Designing a minibinder for a Veillonella nucleotidyl transferase domain

The starting design is a 73-residue minibinder that lays its second strand alongside a target strand, with its helix covering the neighbouring surface. The target is a polymerase nucleotidyl transferase domain-containing protein from Veillonella, possibly just one domain of it. All structures here, and all verdicts on binding, come from computation rather than measurement.

Target: MDLLKKYKNNHIIEKLIENIFLYSRFNNVYLFGSILSNVKINISDIDMLLIYDLFTNDIVHSVDNIKAKLKDITGHEIHLTVLSISELNELRFLEKLNSKYLKIK

Starting design: MIKVNKEPDDDKRSGFFRASFSSASNGKILVTIQVFYKNKNGQYMKVTAEEEATDVEEAQKLLRETLKKAKKQ

This is the structural model for those sequences.
Amino acid sequence: MDLLKKYKNNHIIEKLIENIFLYSRFNNVYLFGSILSNVKINISDIDMLLIYDLFTNDIVHSVDNIKAKLKDITGHEIHLTVLSISELNELRFLEKLNSKYLKIK
Amino acid sequence: MIKVNKEPDDDKRSGFFRASFSSASNGKILVTIQVFYKNKNGQYMKVTAEEEATDVEEAQKLLRETLKKAKKQ
């Protein structure tokens, strides 16, 4: 199921997708947390999961840039969970979210 | 140096964590982990731990070690 259609009219999510170039260093990007909740009208922060393959200084600099740029763009605090592909699988992070996530990259 | 802060979580989150890296002074890397859990009294808690690593290898090792501890929550 393509969950992107479910959220196509969400202004904040649209901004996150429009700026996908910021995530070029990461293999996968997911949204989770309150930004996906139908119950909350006003979110205060944005939770993102960023998945990399090889950890380098470029990954650290990219995380810094993503936090700063997206806070400026959205007006919300950005909280990141940054994991390698192996860590994502070992921790079963996506399973623990119980399908309450949206893959945007 | 490890800094730990434990406080109530007003958003009532549990069963997940945040883990990230950022540039710190002198070329160091700050590793930040937040764990969201419900204690035995039913209260929602947020624990934030921060530690500086000297390079990317130490930063990744610190994150993996801390996440292993958080996994046992």

On the binder's strand, Phe17 and Ala19 make backbone hydrogen bonds to target Thr81 and Val82. Phe16, Phe17 and Phe21 supply nonpolar contact, while Arg18 pairs with target Asp45 and Asp47. On the binder's helix, Val56, Ala59 and Gln60 surround target Phe55, and Arg64 pairs with target Glu87. Each design is compared with the reference, the best so far, initially this one.

1. Problem: Is the Ser20Asp, Leu63Lys variant a weaker or stronger partner for the target? Solution: Stronger, the prediction says. Ser20 rested against target Leu80; Asp20 keeps that contact and forms a salt bridge with target Lys67. Leu63 hardly reached the target, whereas Lys63 pairs with its Glu87 and hydrogen-bonds to its Tyr52 and Val82 backbone. Complementary charges plausibly explain the gain, though neither substitution is tested alone. This design becomes the reference.

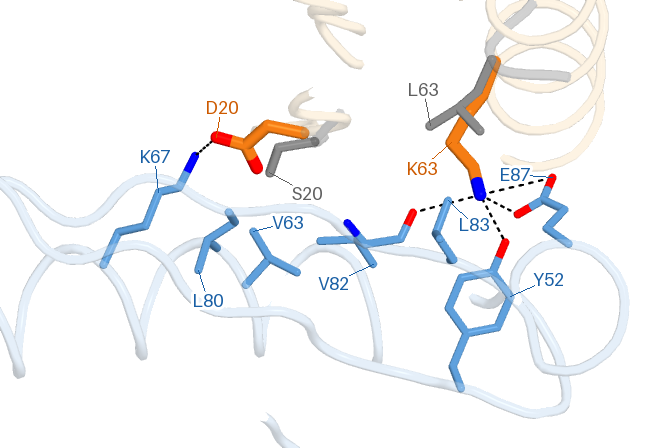
Ser20Asp and Leu63Lys, with old side chains gray, new ones orange, and target residues, including Tyr52, Lys67 and Glu87, blue. Throughout, dashed lines are the polar contacts of just the one model drawn; the text goes by what most predictions agree on, which may be fewer bonds.

2. Problem: With Ile29Phe and Gln60Gly, is predicted binding stronger or weaker? Solution: Much weaker. Phe29, on the binder's third strand, touches target Val60 as isoleucine did, but Gly60 gives up most of glutamine's contact with target Phe55. Glycine also tends to destabilize helices, and the larger ring may fit poorly, so either could be responsible. The reference stays.

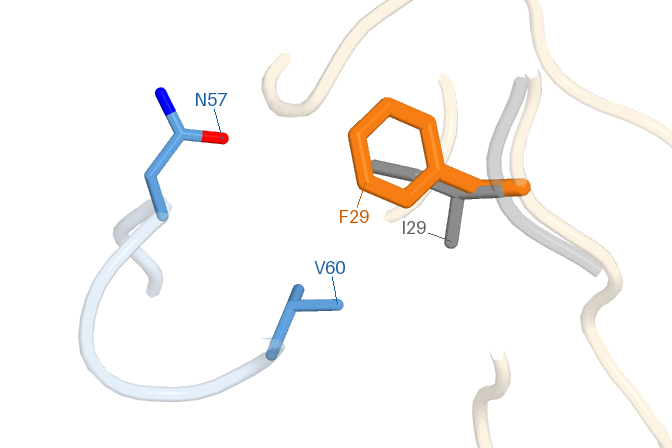
Ile29Phe near target Asn57 and Val60.

3. Problem: Does Ala59Thr affect how the binder binds the target? Solution: It seems to: predicted binding weakens. Either residue lies against target Phe55, so the contacts explain little. Threonine is branched, polar and less suited to a helix, and may sit awkwardly so close to the ring. Ala59 is kept.

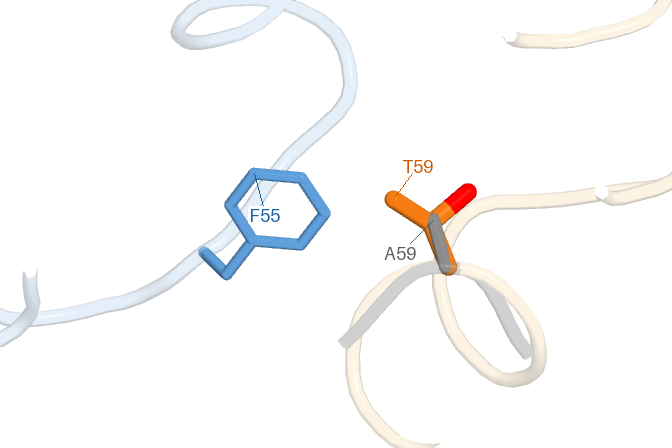
Ala59Thr beside target Phe55.

4. Problem: Is the Phe21Leu variant a weaker or stronger partner? Solution: Apparently neither, as modelled. Leucine preserves the strand's contacts with target Phe55 and Val82 and its backbone hydrogen bond to target Lys67, and also reaches target Val63. This patch seems to need nonpolar bulk, aromatic or otherwise. With no gain, the reference keeps Phe21.

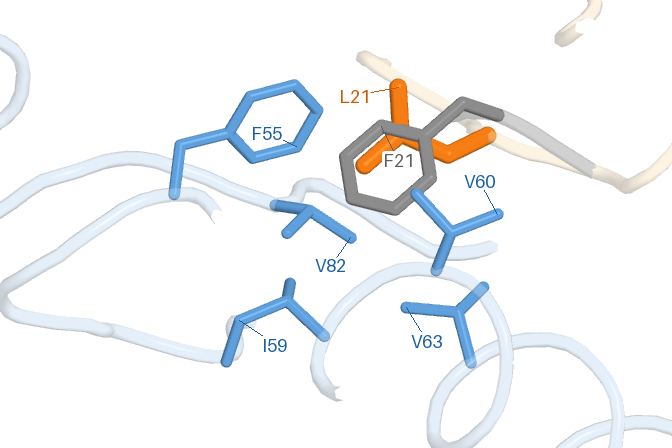
Phe21Leu among target Phe55, Val63 and Val82.

5. Problem: Which word fits predicted binding with Ser23Asn and Val56Leu, stronger or weaker? Solution: Neither; about equal. Asn23 reproduces serine's side-chain and backbone hydrogen bonds to target Asp64. Leu56 covers target Phe55, Thr56 and Asn57, just as valine did. Each newcomer appears to do the same job, and neither is adopted.

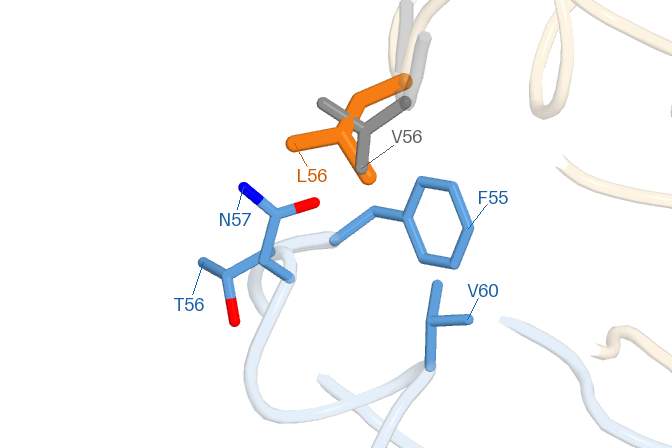
Val56Leu near target Phe55, Thr56 and Asn57.

6. Problem: Do Asp20Ser and Ala49Ile affect binding? Solution: In the prediction, they don't appear to. Restoring serine trades the salt bridge with target Lys67 for a hydrogen bond, while position 49, on the fourth strand, makes no lasting target contact either way. A small polar residue may therefore suffice at 20, hinting that Lys63 mattered more in design 1. The reference is unchanged.

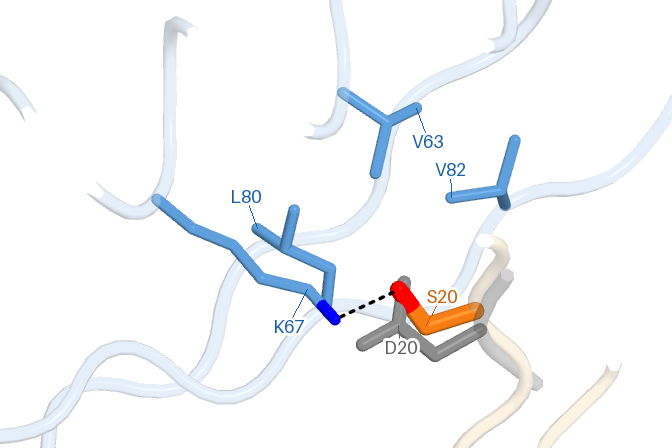
Asp20Ser near target Lys67 and Leu80.

7. Problem: Is the Asp11Glu, Ala70Tyr variant a weaker or stronger partner? Solution: Stronger, according to the model. Neither loop position 11 nor helix position 70 contacts the target consistently, before or after. The contacts leave this gain unexplained; an effect on the binder's own fold is one possibility. Both substitutions enter the reference.

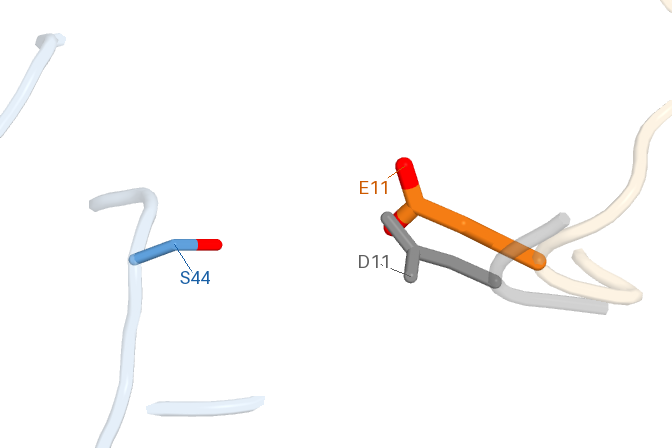
Asp11Glu near target Ser44.

8. Problem: With Gly15Pro, is predicted binding stronger or weaker? Solution: Weaker. Gly15, at the start of the pairing strand, grazed target Lys96; proline makes no lasting contact. Nearby, binder Phe17 loses its packing against target Thr81 and Leu83. Proline restricts the backbone and lacks an amide hydrogen, so it may distort the strand's approach. Glycine stays.

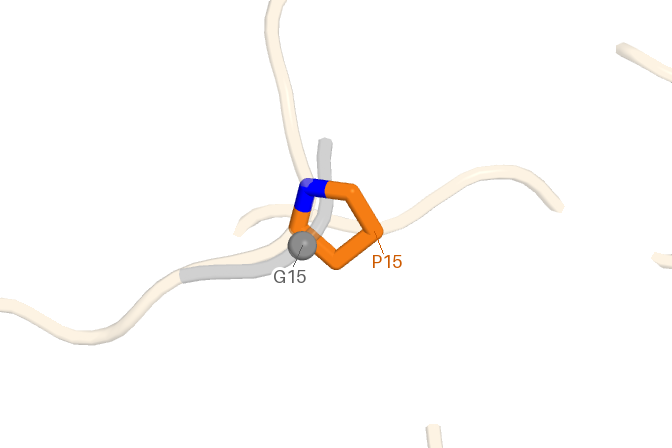
Gly15Pro, with no target residue close enough to draw.

9. Problem: Do Val56Ser and Gln60Tyr affect binding? Solution: They seem to: computed binding weakens. Ser56 hydrogen-bonds to target Asn57 but leaves target Thr56. Tyr60 still touches target Phe55 but lacks the hydrogen bond to target Tyr52 that glutamine makes in some models. Added polarity at 56 or bulk at 60 could be the cost, and the pair is set aside.

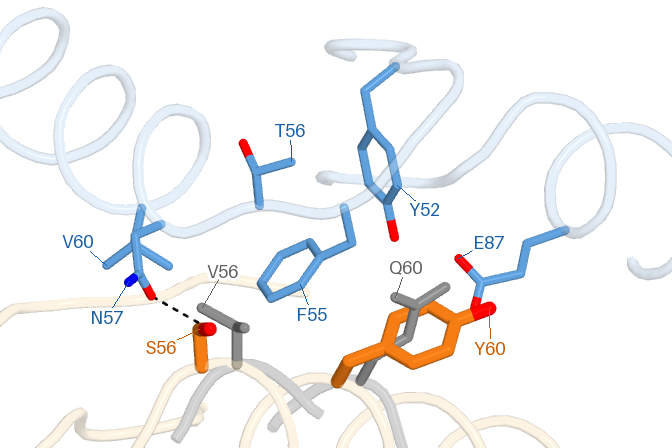
Val56Ser and Gln60Tyr near target Tyr52, Phe55, Thr56 and Asn57.

10. Problem: Is the Phe17Val, Arg18Lys variant a weaker or stronger partner? Solution: Weaker, the model suggests. Val17 retains the backbone hydrogen bond to target Thr81 and touches target Phe93, but no longer packs against target Thr81, Leu83 or Leu91. Lys18 preserves the salt bridge to target Asp47 and adds a hydrogen bond to target His79. Lost nonpolar coverage is the likelier cause, although the substitutions are not separated. The reference holds.

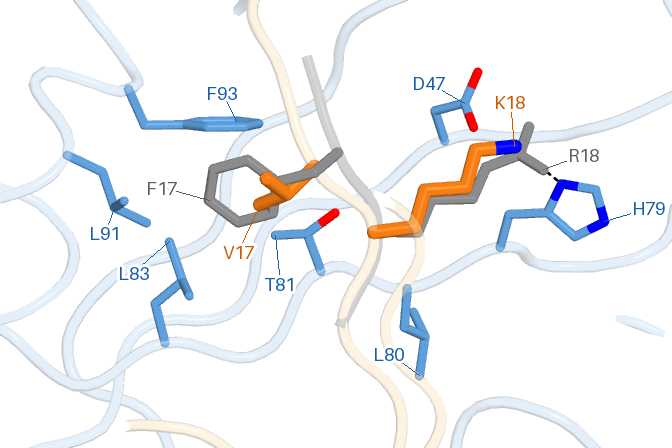
Phe17Val and Arg18Lys near target Asp47, His79, Leu83, Leu91 and Phe93.

11. Problem: With Val56Ala, is predicted binding stronger or weaker? Solution: Neither; about equal. Even alanine reaches target Phe55, Thr56 and Asn57, though binder Ala59 loses touch with the ring. Since leucine was also tolerated, size seems to matter little at this helix position. Val56 remains.

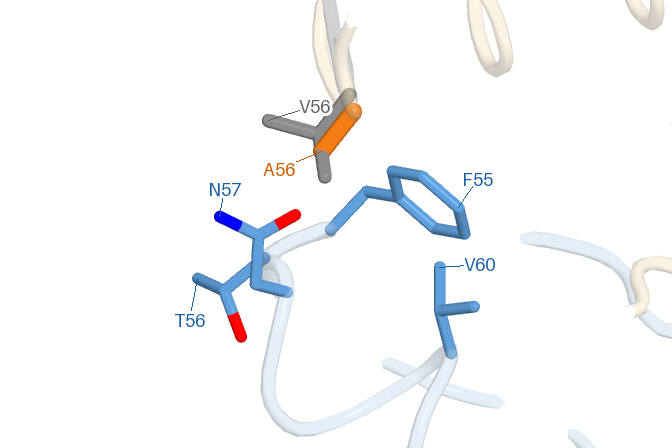
Val56Ala near target Phe55, Thr56 and Asn57.

12. Problem: Does Lys72Ala affect binding? Solution: It seems to: predicted binding improves. Lys72, in the binder's tail, had no lasting target contact. Now the backbones of Ala72 and neighbouring Gln73 accept hydrogen bonds from target Lys96. Removing a positive charge plausibly lets the tail approach that lysine. This design becomes the reference.

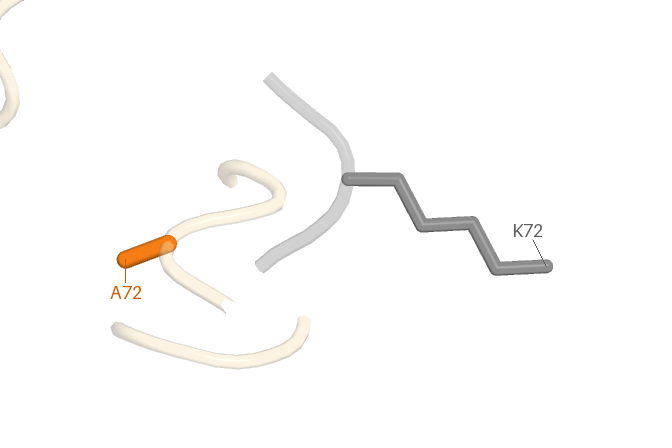
Lys72Ala, with the old binder laid onto the new pose and no target residue close enough to draw.

13. Problem: Is the Gln43Lys variant a weaker or stronger partner? Solution: Apparently neither, by computation. Position 43, on the fourth strand, does not engage the target with either side chain, so the new charge has no evident partner there. Elsewhere, binder Arg64 loses a salt bridge to target Glu90 without apparent cost. Gln43 is retained.

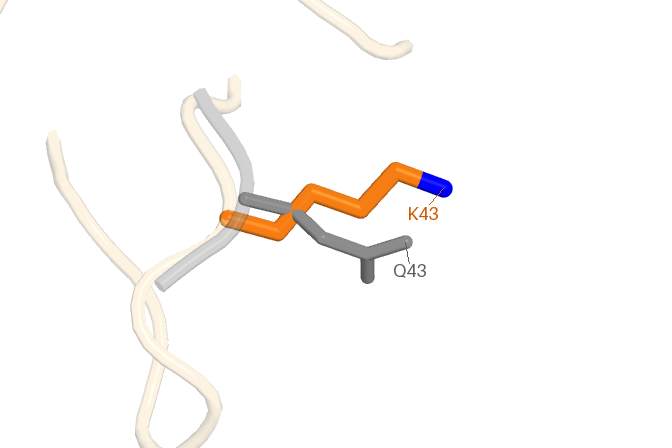
Gln43Lys, with no target residue close enough to draw.

14. Problem: With Ser14Tyr and Gly15Pro, is predicted binding stronger or weaker? Solution: Weaker. Loop position 14 stays clear of the target, and Pro15 only brushes target Lys96, as glycine did. However, binder Phe16 leaves target Phe32 and Phe93, and Ala72 loses its hydrogen bond to target Lys96. As in design 8, proline probably unsettles the aromatic residues that follow it. Neither substitution is kept.

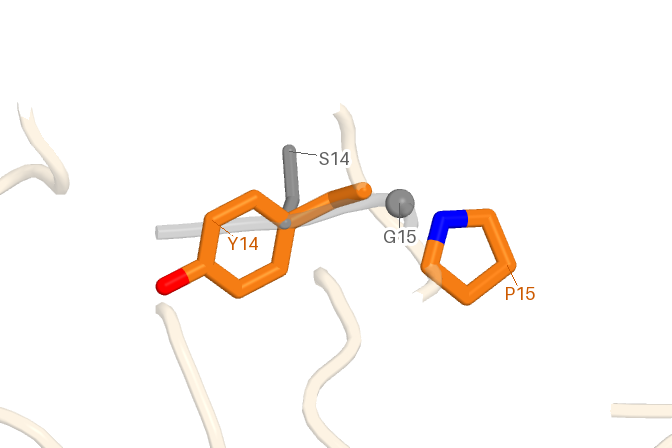
Ser14Tyr and Gly15Pro, with no target residue close enough to draw.

15. Problem: Do Arg18Gln and Ala19Asp affect binding? Solution: They seem to: predicted binding falls sharply. Gln18 hydrogen-bonds to target His79 but forfeits arginine's salt bridges to target Asp45 and Asp47. Ala19 paired its backbone with target Leu80 and Val82; Asp19 keeps the Leu80 pairing but meets the Val82 backbone with its side chain instead. Lost charge pairing and a carboxylate intruding between the strands may both contribute. The reference stands.

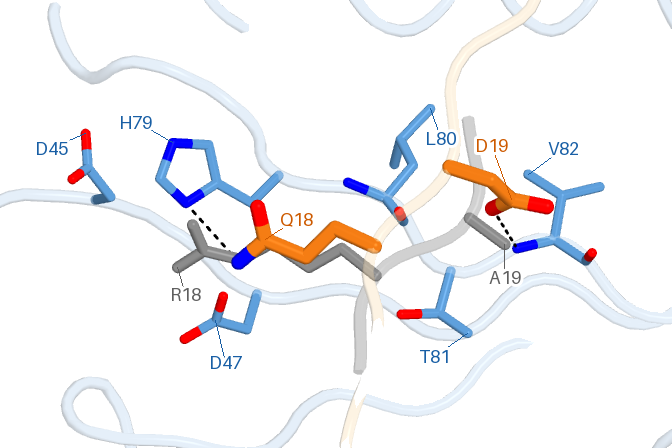
Arg18Gln and Ala19Asp near target Asp45, Asp47, His79 and Val82.

16. Problem: Is the Met1Gly, Gln60Asp variant a weaker or stronger partner? Solution: Apparently neither, in the prediction. The binder's first residue makes no lasting contact in either form. Asp60 maintains glutamine's packing on target Phe55, and the like charge of nearby target Glu87 seems tolerated. Beside the glycine and tyrosine designs, this suggests that a medium-sized side chain suits position 60. The reference keeps its own residues.

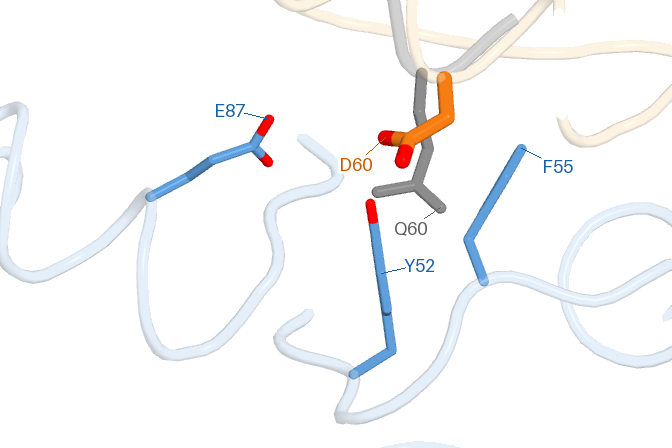
Gln60Asp near target Tyr52, Phe55 and Glu87.

17. Problem: With Asp20Leu and Arg64Lys, is predicted binding stronger or weaker? Solution: Much weaker. Leu20 touches target Leu80 but abandons target Lys67. Lys64, though still positive, loses arginine's salt bridges to target Glu87 and Glu90. Backbone hydrogen bonds from binder Ala19 to target Leu80 and from Phe21 to target Lys67 also vanish. Since serine was tolerated at 20, losing all polar contact there may matter more than losing the charge, but the change at 64 could equally be responsible. Neither is carried forward.

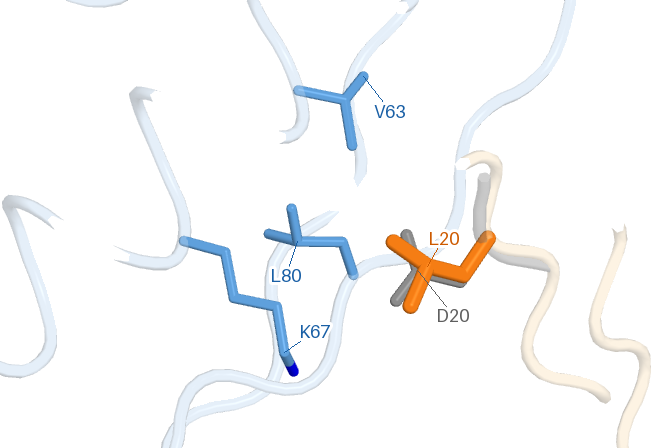
Asp20Leu near target Val63, Lys67 and Leu80.

The best overall is design 12, carrying Ser20Asp, Leu63Lys, Asp11Glu, Ala70Tyr and Lys72Ala. It is predicted to bind far better than the starting design, with a confidently modelled interface.

Final design: MIKVNKEPDDEKRSGFFRADFSSASNGKILVTIQVFYKNKNGQYMKVTAEEEATDVEEAQKLKRETLKKYKAQ

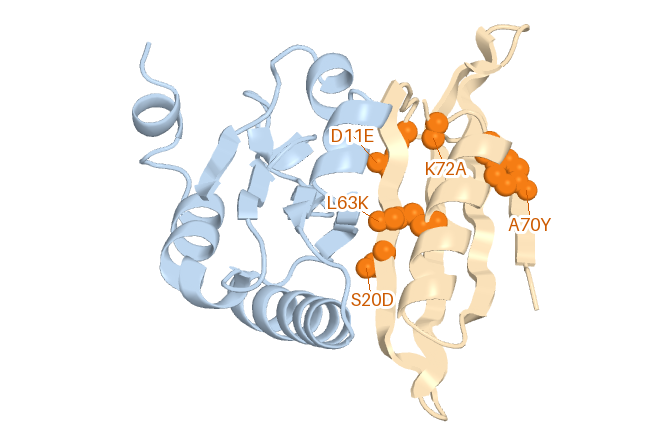
The whole final complex, with the target pale blue, the binder pale orange, and side chains that differ from the start as orange spheres.

What does this target want? The predictions favor a binder strand paired with target residues 80 to 82, with a large nonpolar side chain at binder position 17, a positive one at 18 facing target Asp45 and Asp47, alanine at 19, a small polar or acidic residue at 20, and nonpolar bulk at 21. Phe16, never varied, covers target Phe32 and Phe93, and serine or asparagine at 23 meets target Asp64. On the helix, they favor a nonpolar residue at 56, alanine at 59 and a medium-sized side chain at 60 around target Phe55, with Lys63 and Arg64 facing target Glu87. In the tail, they favor alanine over lysine at 72, near target Lys96.

The predictions argue against proline at 15 and threonine at 59. Less certainly, because these came in pairs, they discourage shrinking Phe17, neutralizing Arg18, placing an acid at 19 or leucine at 20, enlarging Ile29, putting serine at 56 or glycine or tyrosine at 60, and shortening Arg64 to lysine.